User: An arginine sits midway along the target strand that this 71-residue minibinder lies against. The target is a DUF6705 family protein from Edaphocola, possibly just one domain of it.

Target: MNIKNIIKTIFIAVVANNIPMSLNAQLPKAGTYVQQSDLHKLEGTWQATRGNETLTIKLKLQSRKQFGKIYTDAIIGWHDFQINGVSVSSTFGDLNNDGKANMALVSFYPIDINSGSIMALSDPNRKLGNGKAEIKLLSNNTLSFKIKSGQNEQIRVVVEGKTTPEPTEESKVIKSGDWILHKIS

Starting binder: MKIEIEILIKEPSKKGKKIKVNVILNVDKDTGDSSLEVTPKSEDPDDIDEVEATAKEAEDLAFLIFFLRFN

The two are predicted to dock like this:
Amino acid sequence: MNIKNIIKTIFIAVVANNIPMSLNAQLPKAGTYVQQSDLHKLEGTWQATRGNETLTIKLKLQSRKQFGKIYTDAIIGWHDFQINGVSVSSTFGDLNNDGKANMALVSFYPIDINSGSIMALSDPNRKLGNGKAEIKLLSNNTLSFKIKSGQNEQIRVVVEGKTTPEPTEESKVIKSGDWILHKIS
Amino acid sequence: MKIEIEILIKEPSKKGKKIKVNVILNVDKDTGDSSLEVTPKSEDPDDIDEVEATAKEAEDLAFLIFFLRFN
Repeated sequence: MNIKNIIKTIFIAVVANNIPMSLNAQLPKAGTYVQQSDLHKLEGTWQATRGNETLTIKLKLQSRKQFGKIYTDAIIGWHDFQINGVSVSSTFGDLNNDGKANMALVSFYPIDINSGSIMALSDPNRKLGNGKAEIKLLSNNTLSFKIKSGQNEQIRVVVEGKTTPEPTEESKVIKSGDWILHKIS
Repeated sequence: MKIEIEILIKEPSKKGKKIKVNVILNVDKDTGDSSLEVTPKSEDPDDIDEVEATAKEAEDLAFLIFFLRFN
């Protein structure tokens, strides 16, 4: 039984008994490398044009990145969204700075890139994710990228006892919608 | 570092009930020790699948915040 199934079993039992309680889910042991062997297939530049809108994303593999004493593979990314050939939202000015990527796909559980995975998006002016996308590799050169906004969510984040400002507006420059992107490099 | 995330979801198709999930991710950058606590709250057992999905989203967001902001 994998860790994901153990956590799910405990979670269901807690909710079914209508008892508020804390669950101590365990991260992988210190020194563990969570290898995600298929993530390299997502690397590249992916683009689609839909009417007067063009979405381009650049995805980059990060191998064996450190998270505490745990190492994992991840995808980071940047976007460029154009209307009538003019960028209205872009992080491509930061392509040389991995710390300024505004998209990521990371998990300590196996990622299935062929059955849909969740990618967090962030507003270029904020470093917290305020959107998500379902990503699915359809072929070597075709990527399903379904952008979803958290319209019915309120998210409160506290770091070291300090509340970060909650985003007050949905970004309109990266609209919710479904894209079929094609690899261009 | 200690990251606490609370996600409250309004259920537009249900009787105004809310799903609340609190996630505490603690990572000690000096020792590398880490822990994750997930506290789901719902009074309606019919919400189990949505509560589980919300808890997973909150957990993923905590990992993402740490990965992007503090890596």

How do they fit together?

Expert: All structures and outcomes here are computed, and none has been tested experimentally. The binder's first strand pairs with target N152 to E160, including that arginine, R156. Its third strand pairs with target L23 and A25, and its helix lies across A104 and A120. Each candidate is compared with the reference, the best design so far.

User: What is the expected effect of binder substitution S34I on binding?

Expert: It is expected to diminish binding. S34, on the third strand, rests against target L27, and with isoleucine the model finds no reliable pose. A larger, branched side chain may crowd this spot.

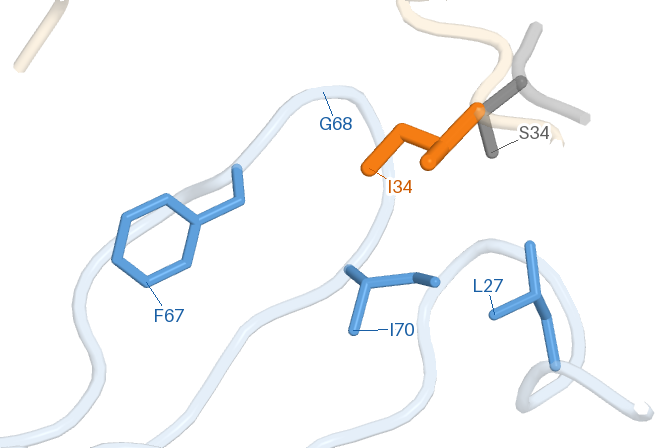
S34I near target L27 and F67, with the old side chain gray, the new one orange and target residues blue. Throughout, dashed lines are the polar contacts of just the one model drawn; the text goes by what most predictions agree on, which may be fewer bonds.

User: Say what F67D does to the interaction.

Expert: It loosens the predicted interaction. The binder's F67, on the helix, contacts target A74 and I76, while the aspartate candidate has no dependable placement. Losing that nonpolar contact is a plausible cause in this setting.

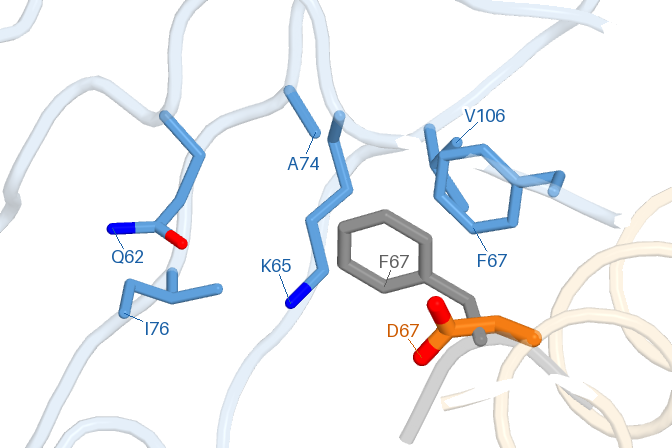
Binder F67D near target K65, A74 and I76.

User: How is binding affected by K41H?

Expert: Positively, in the prediction. Lysine and histidine both only graze target P20 from the third strand, so local contacts explain little. Elsewhere, binder K10 gains contact with target N152, and binder L64 with V106. This candidate becomes the reference.

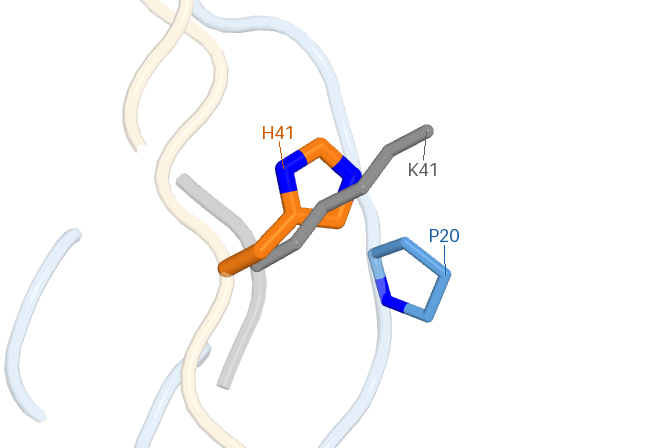
K41H beside target P20.

User: Assume E59R and F67D are introduced together. Is binding predicted to drop?

Expert: No, it is predicted to rise sharply. On the helix, E59 hardly reaches target Y109, whereas arginine lies against both Y109 and N24. D67 gives up the phenylalanine's contacts with target Q62, F67, A74 and I76, but keeps V106 and forms a salt bridge with K65. Binder E4 also gains a salt bridge with R156.

F67D alone hurt the starting design and E59R is untested alone, so the gain belongs to the pair, made alongside H41. Both are carried forward.

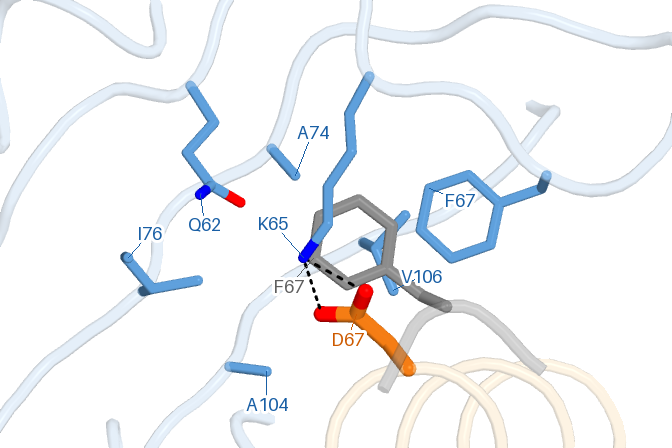
F67D near target K65, I76 and V106.

User: What should I expect from E4K with E6L?

Expert: Much weaker predicted binding, with no trustworthy pose. Both glutamates sit on the first strand and form salt bridges with target R156. The substitutions remove those and put a positive charge near the arginine, which may repel it, though their separate effects are unknown.

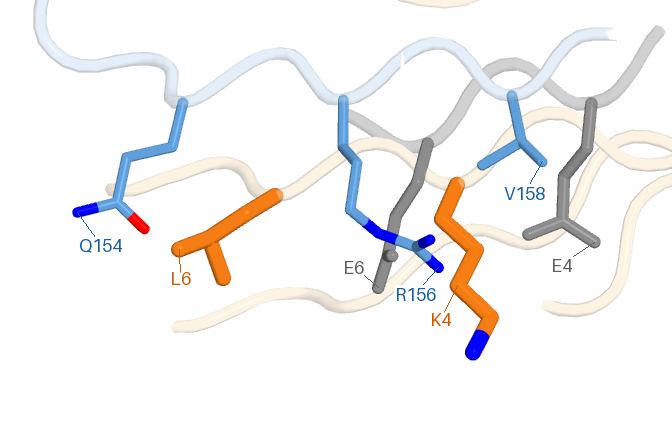
E4K and E6L, laid onto the earlier design's pose, near target R156 and V158.

User: What does E4Q do to the interaction?

Expert: Nothing notable; the modelled interaction holds. Glutamine loses the salt bridge with target R156 but keeps the backbone hydrogen bond with V158, suggesting that this charge is dispensable while E6 remains. The reference keeps E4.

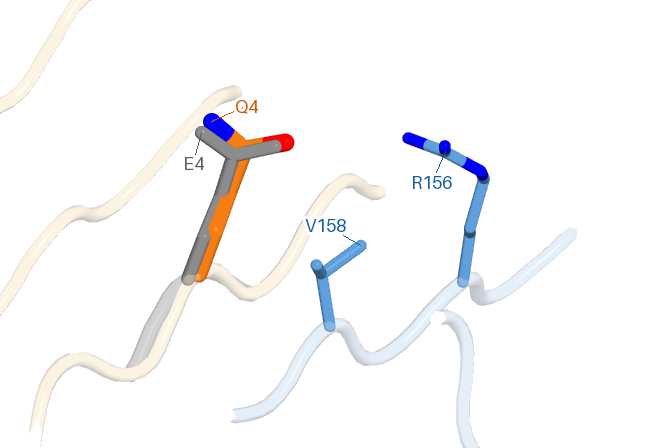
E4Q beside target R156 and V158.

User: How does L68V affect binding?

Expert: Very negatively, by prediction. L68 extends from the helix to target N102, M103, A104 and A120, and the valine candidate cannot be placed with confidence. Valine may be too short to fill that space, and it also suits helices less well.

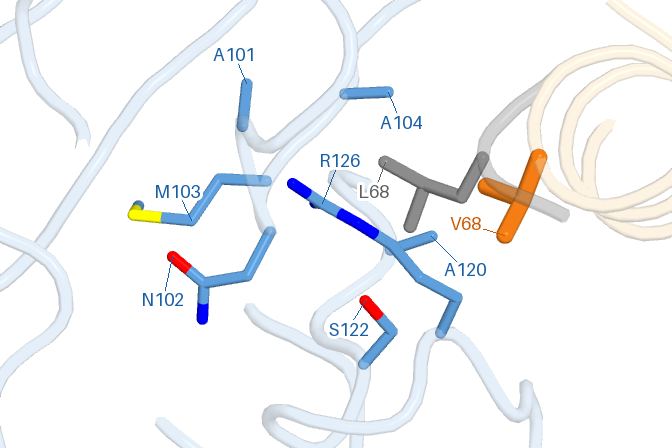
L68V near target N102, M103, A104 and A120.

User: Suppose E52Y is made. Is binding predicted to fall?

Expert: Yes, steeply. In the reference, the helix residue E52 only brushes target L23, yet tyrosine leaves no convincing pose. So faint a contact does not explain the result, although the ring might crowd the target loop.

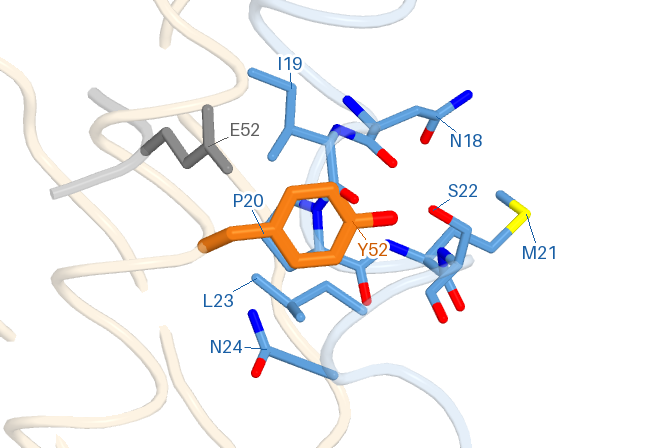
E52Y, laid onto the earlier design's pose, beside target N18 to N24.

User: What is the expected effect of E6Y with L64E?

Expert: They are expected to diminish binding greatly, and no reliable pose emerges. E6Y removes a salt bridge with target R156. L64E puts a charge where the helix meets a nonpolar patch including A104, V106, I118 and A120, and burying a carboxylate is usually costly. Either or both could be responsible.

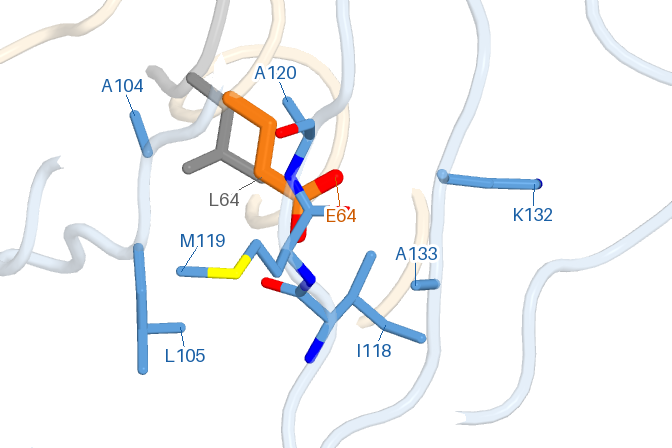
L64E, laid onto the earlier design's pose, near target A104, I118 and A120.

User: Say what L64A does to the interaction.

Expert: It tightens the predicted interaction considerably. Alanine keeps the leucine's contacts with target A104, V106 and A120 and gives up L105, I118 and M119. Meanwhile binder E57 gains contact with I118, and D60 with S107. The smaller side chain probably lets the helix settle more snugly while staying nonpolar. This is the new reference.

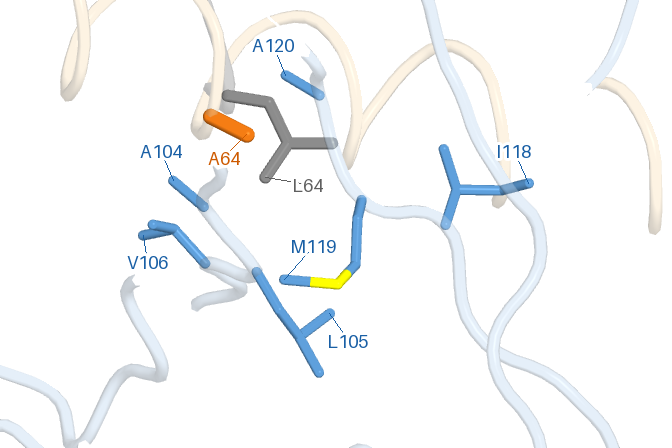
L64A against target A104, V106, I118 and A120.

User: How is binding affected by L8F?

Expert: It isn't, really, according to the model. Both residues make the same first-strand backbone hydrogen bond with target Q154, and the ring adds no contact of its own. L8 stays.

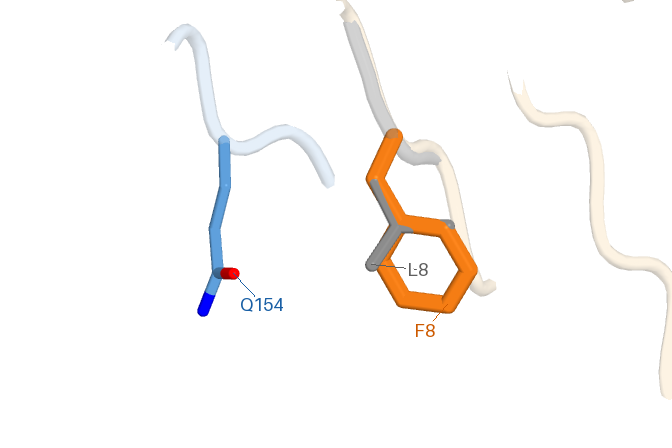
L8F beside target Q154.

User: Assume S42A is introduced. Does predicted binding drop?

Expert: No, it stays about level. On the third strand, serine skims target V15, A16 and N18, and alanine skims A16 and I19. The hydroxyl seems to contribute little, and the reference is unchanged.

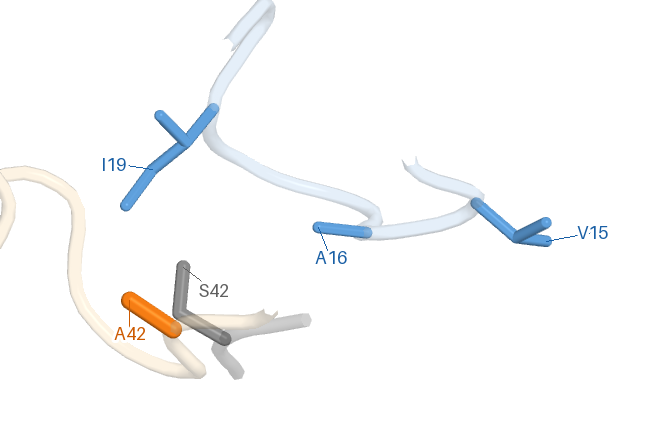
S42A near target V15, A16 and I19.

User: What effect should L8M have?

Expert: It is expected to have essentially none. Methionine also preserves the backbone bond with target Q154, so this position appears to work through its main chain. The substitution is not kept.

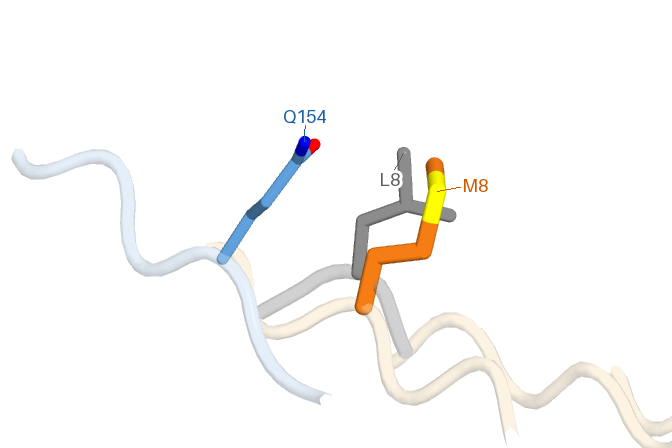
L8M beside target Q154.

User: Tell me what P40E does to the interaction.

Expert: Little; the predicted interaction holds. The third-strand proline leans on target V15, while glutamate passes lightly by V14 and M21. The V15 contact seems expendable, but the substitution brings no gain, so P40 remains.

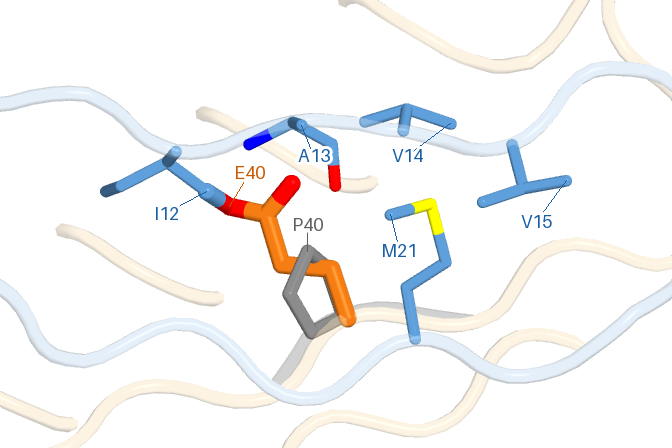
P40E near target V14, V15 and M21.

User: How does binding respond to E4M?

Expert: Hardly at all, in the prediction. Methionine trades the salt bridge with target R156 for side-chain contact with V158 and retains the backbone bond. As with glutamine, a neutral residue is tolerated, and the reference stands.

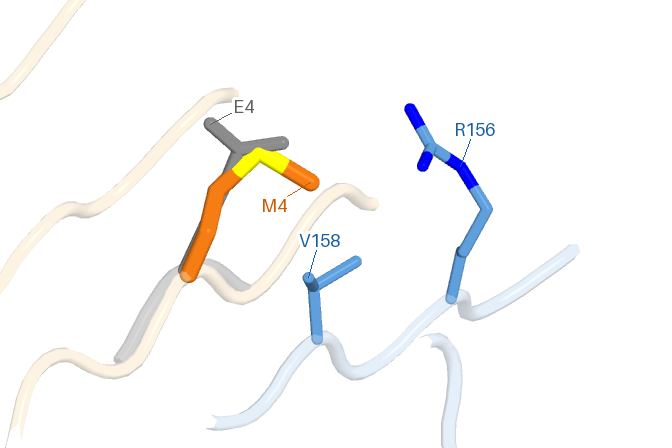
E4M beside target R156 and V158.

User: Suppose I3W is introduced. Is binding predicted to drop?

Expert: Yes, it is predicted to drop. I3, on the first strand, scarcely meets target V158, whereas tryptophan presses against V159. Elsewhere, binder G32 and D33 lose their backbone bond and salt bridge with target K69, and N71 loses its hydrogen bond to Q66, while T31 gains one to K69. The bulky ring may shift the binder at the expense of those distant contacts.

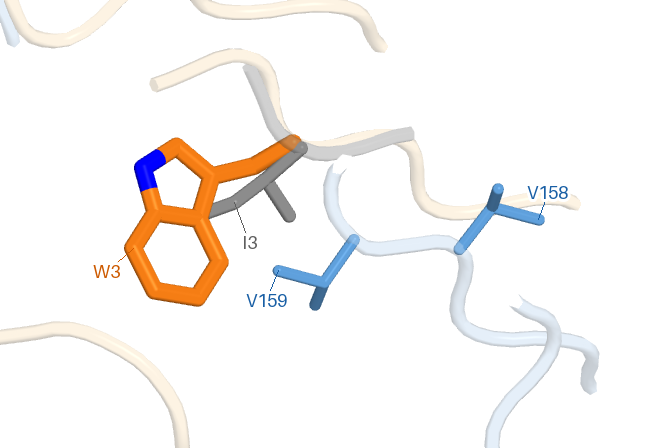
I3W beside target V158 and V159.

User: Which design comes out best overall?

Expert: The one carrying K41H, E59R, L64A and F67D. It is predicted to bind far better than the start, with a confidently modelled interface.

Final binder: MKIEIEILIKEPSKKGKKIKVNVILNVDKDTGDSSLEVTPHSEDPDDIDEVEATAKEARDLAFAIFDLRFN

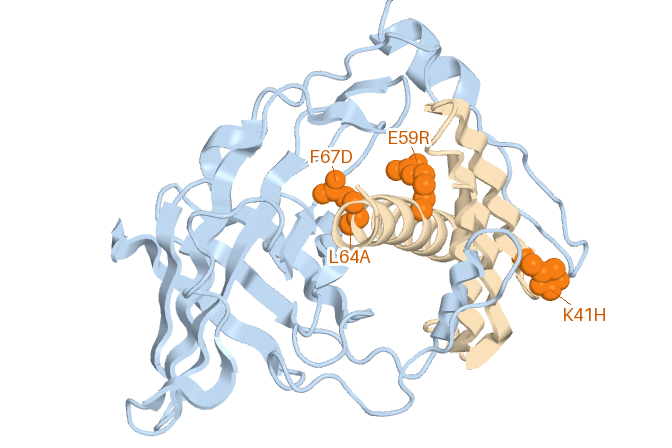
The whole final complex, with the target pale blue, the binder pale orange and side chains that differ from the start as orange spheres.

User: So what does this target want from a binder?

Expert: The predictions favor backbone pairing with target N152 to E160 and with L23 and A25, plus a helix fitted closely over A104, V106 and A120. On that helix they favor small, nonpolar alanine at binder position 64 and leucine's longer reach at 68. Arginine at 59, against target Y109, and aspartate at 67, facing K65, are favored as a pair. Histidine is preferred to lysine at 41.

Glutamate at 6, facing R156, seems worth keeping, since both candidates that replace it fare badly, though each carries another substitution. Binder positions 4, 8, 40 and 42 tolerate the single substitutions tried. The predictions argue against added bulk at 3, 34 and 52, valine at 68, and aspartate at 67 on its own. Less certainly, they also argue against a positive charge at 4 or a negative one at 64.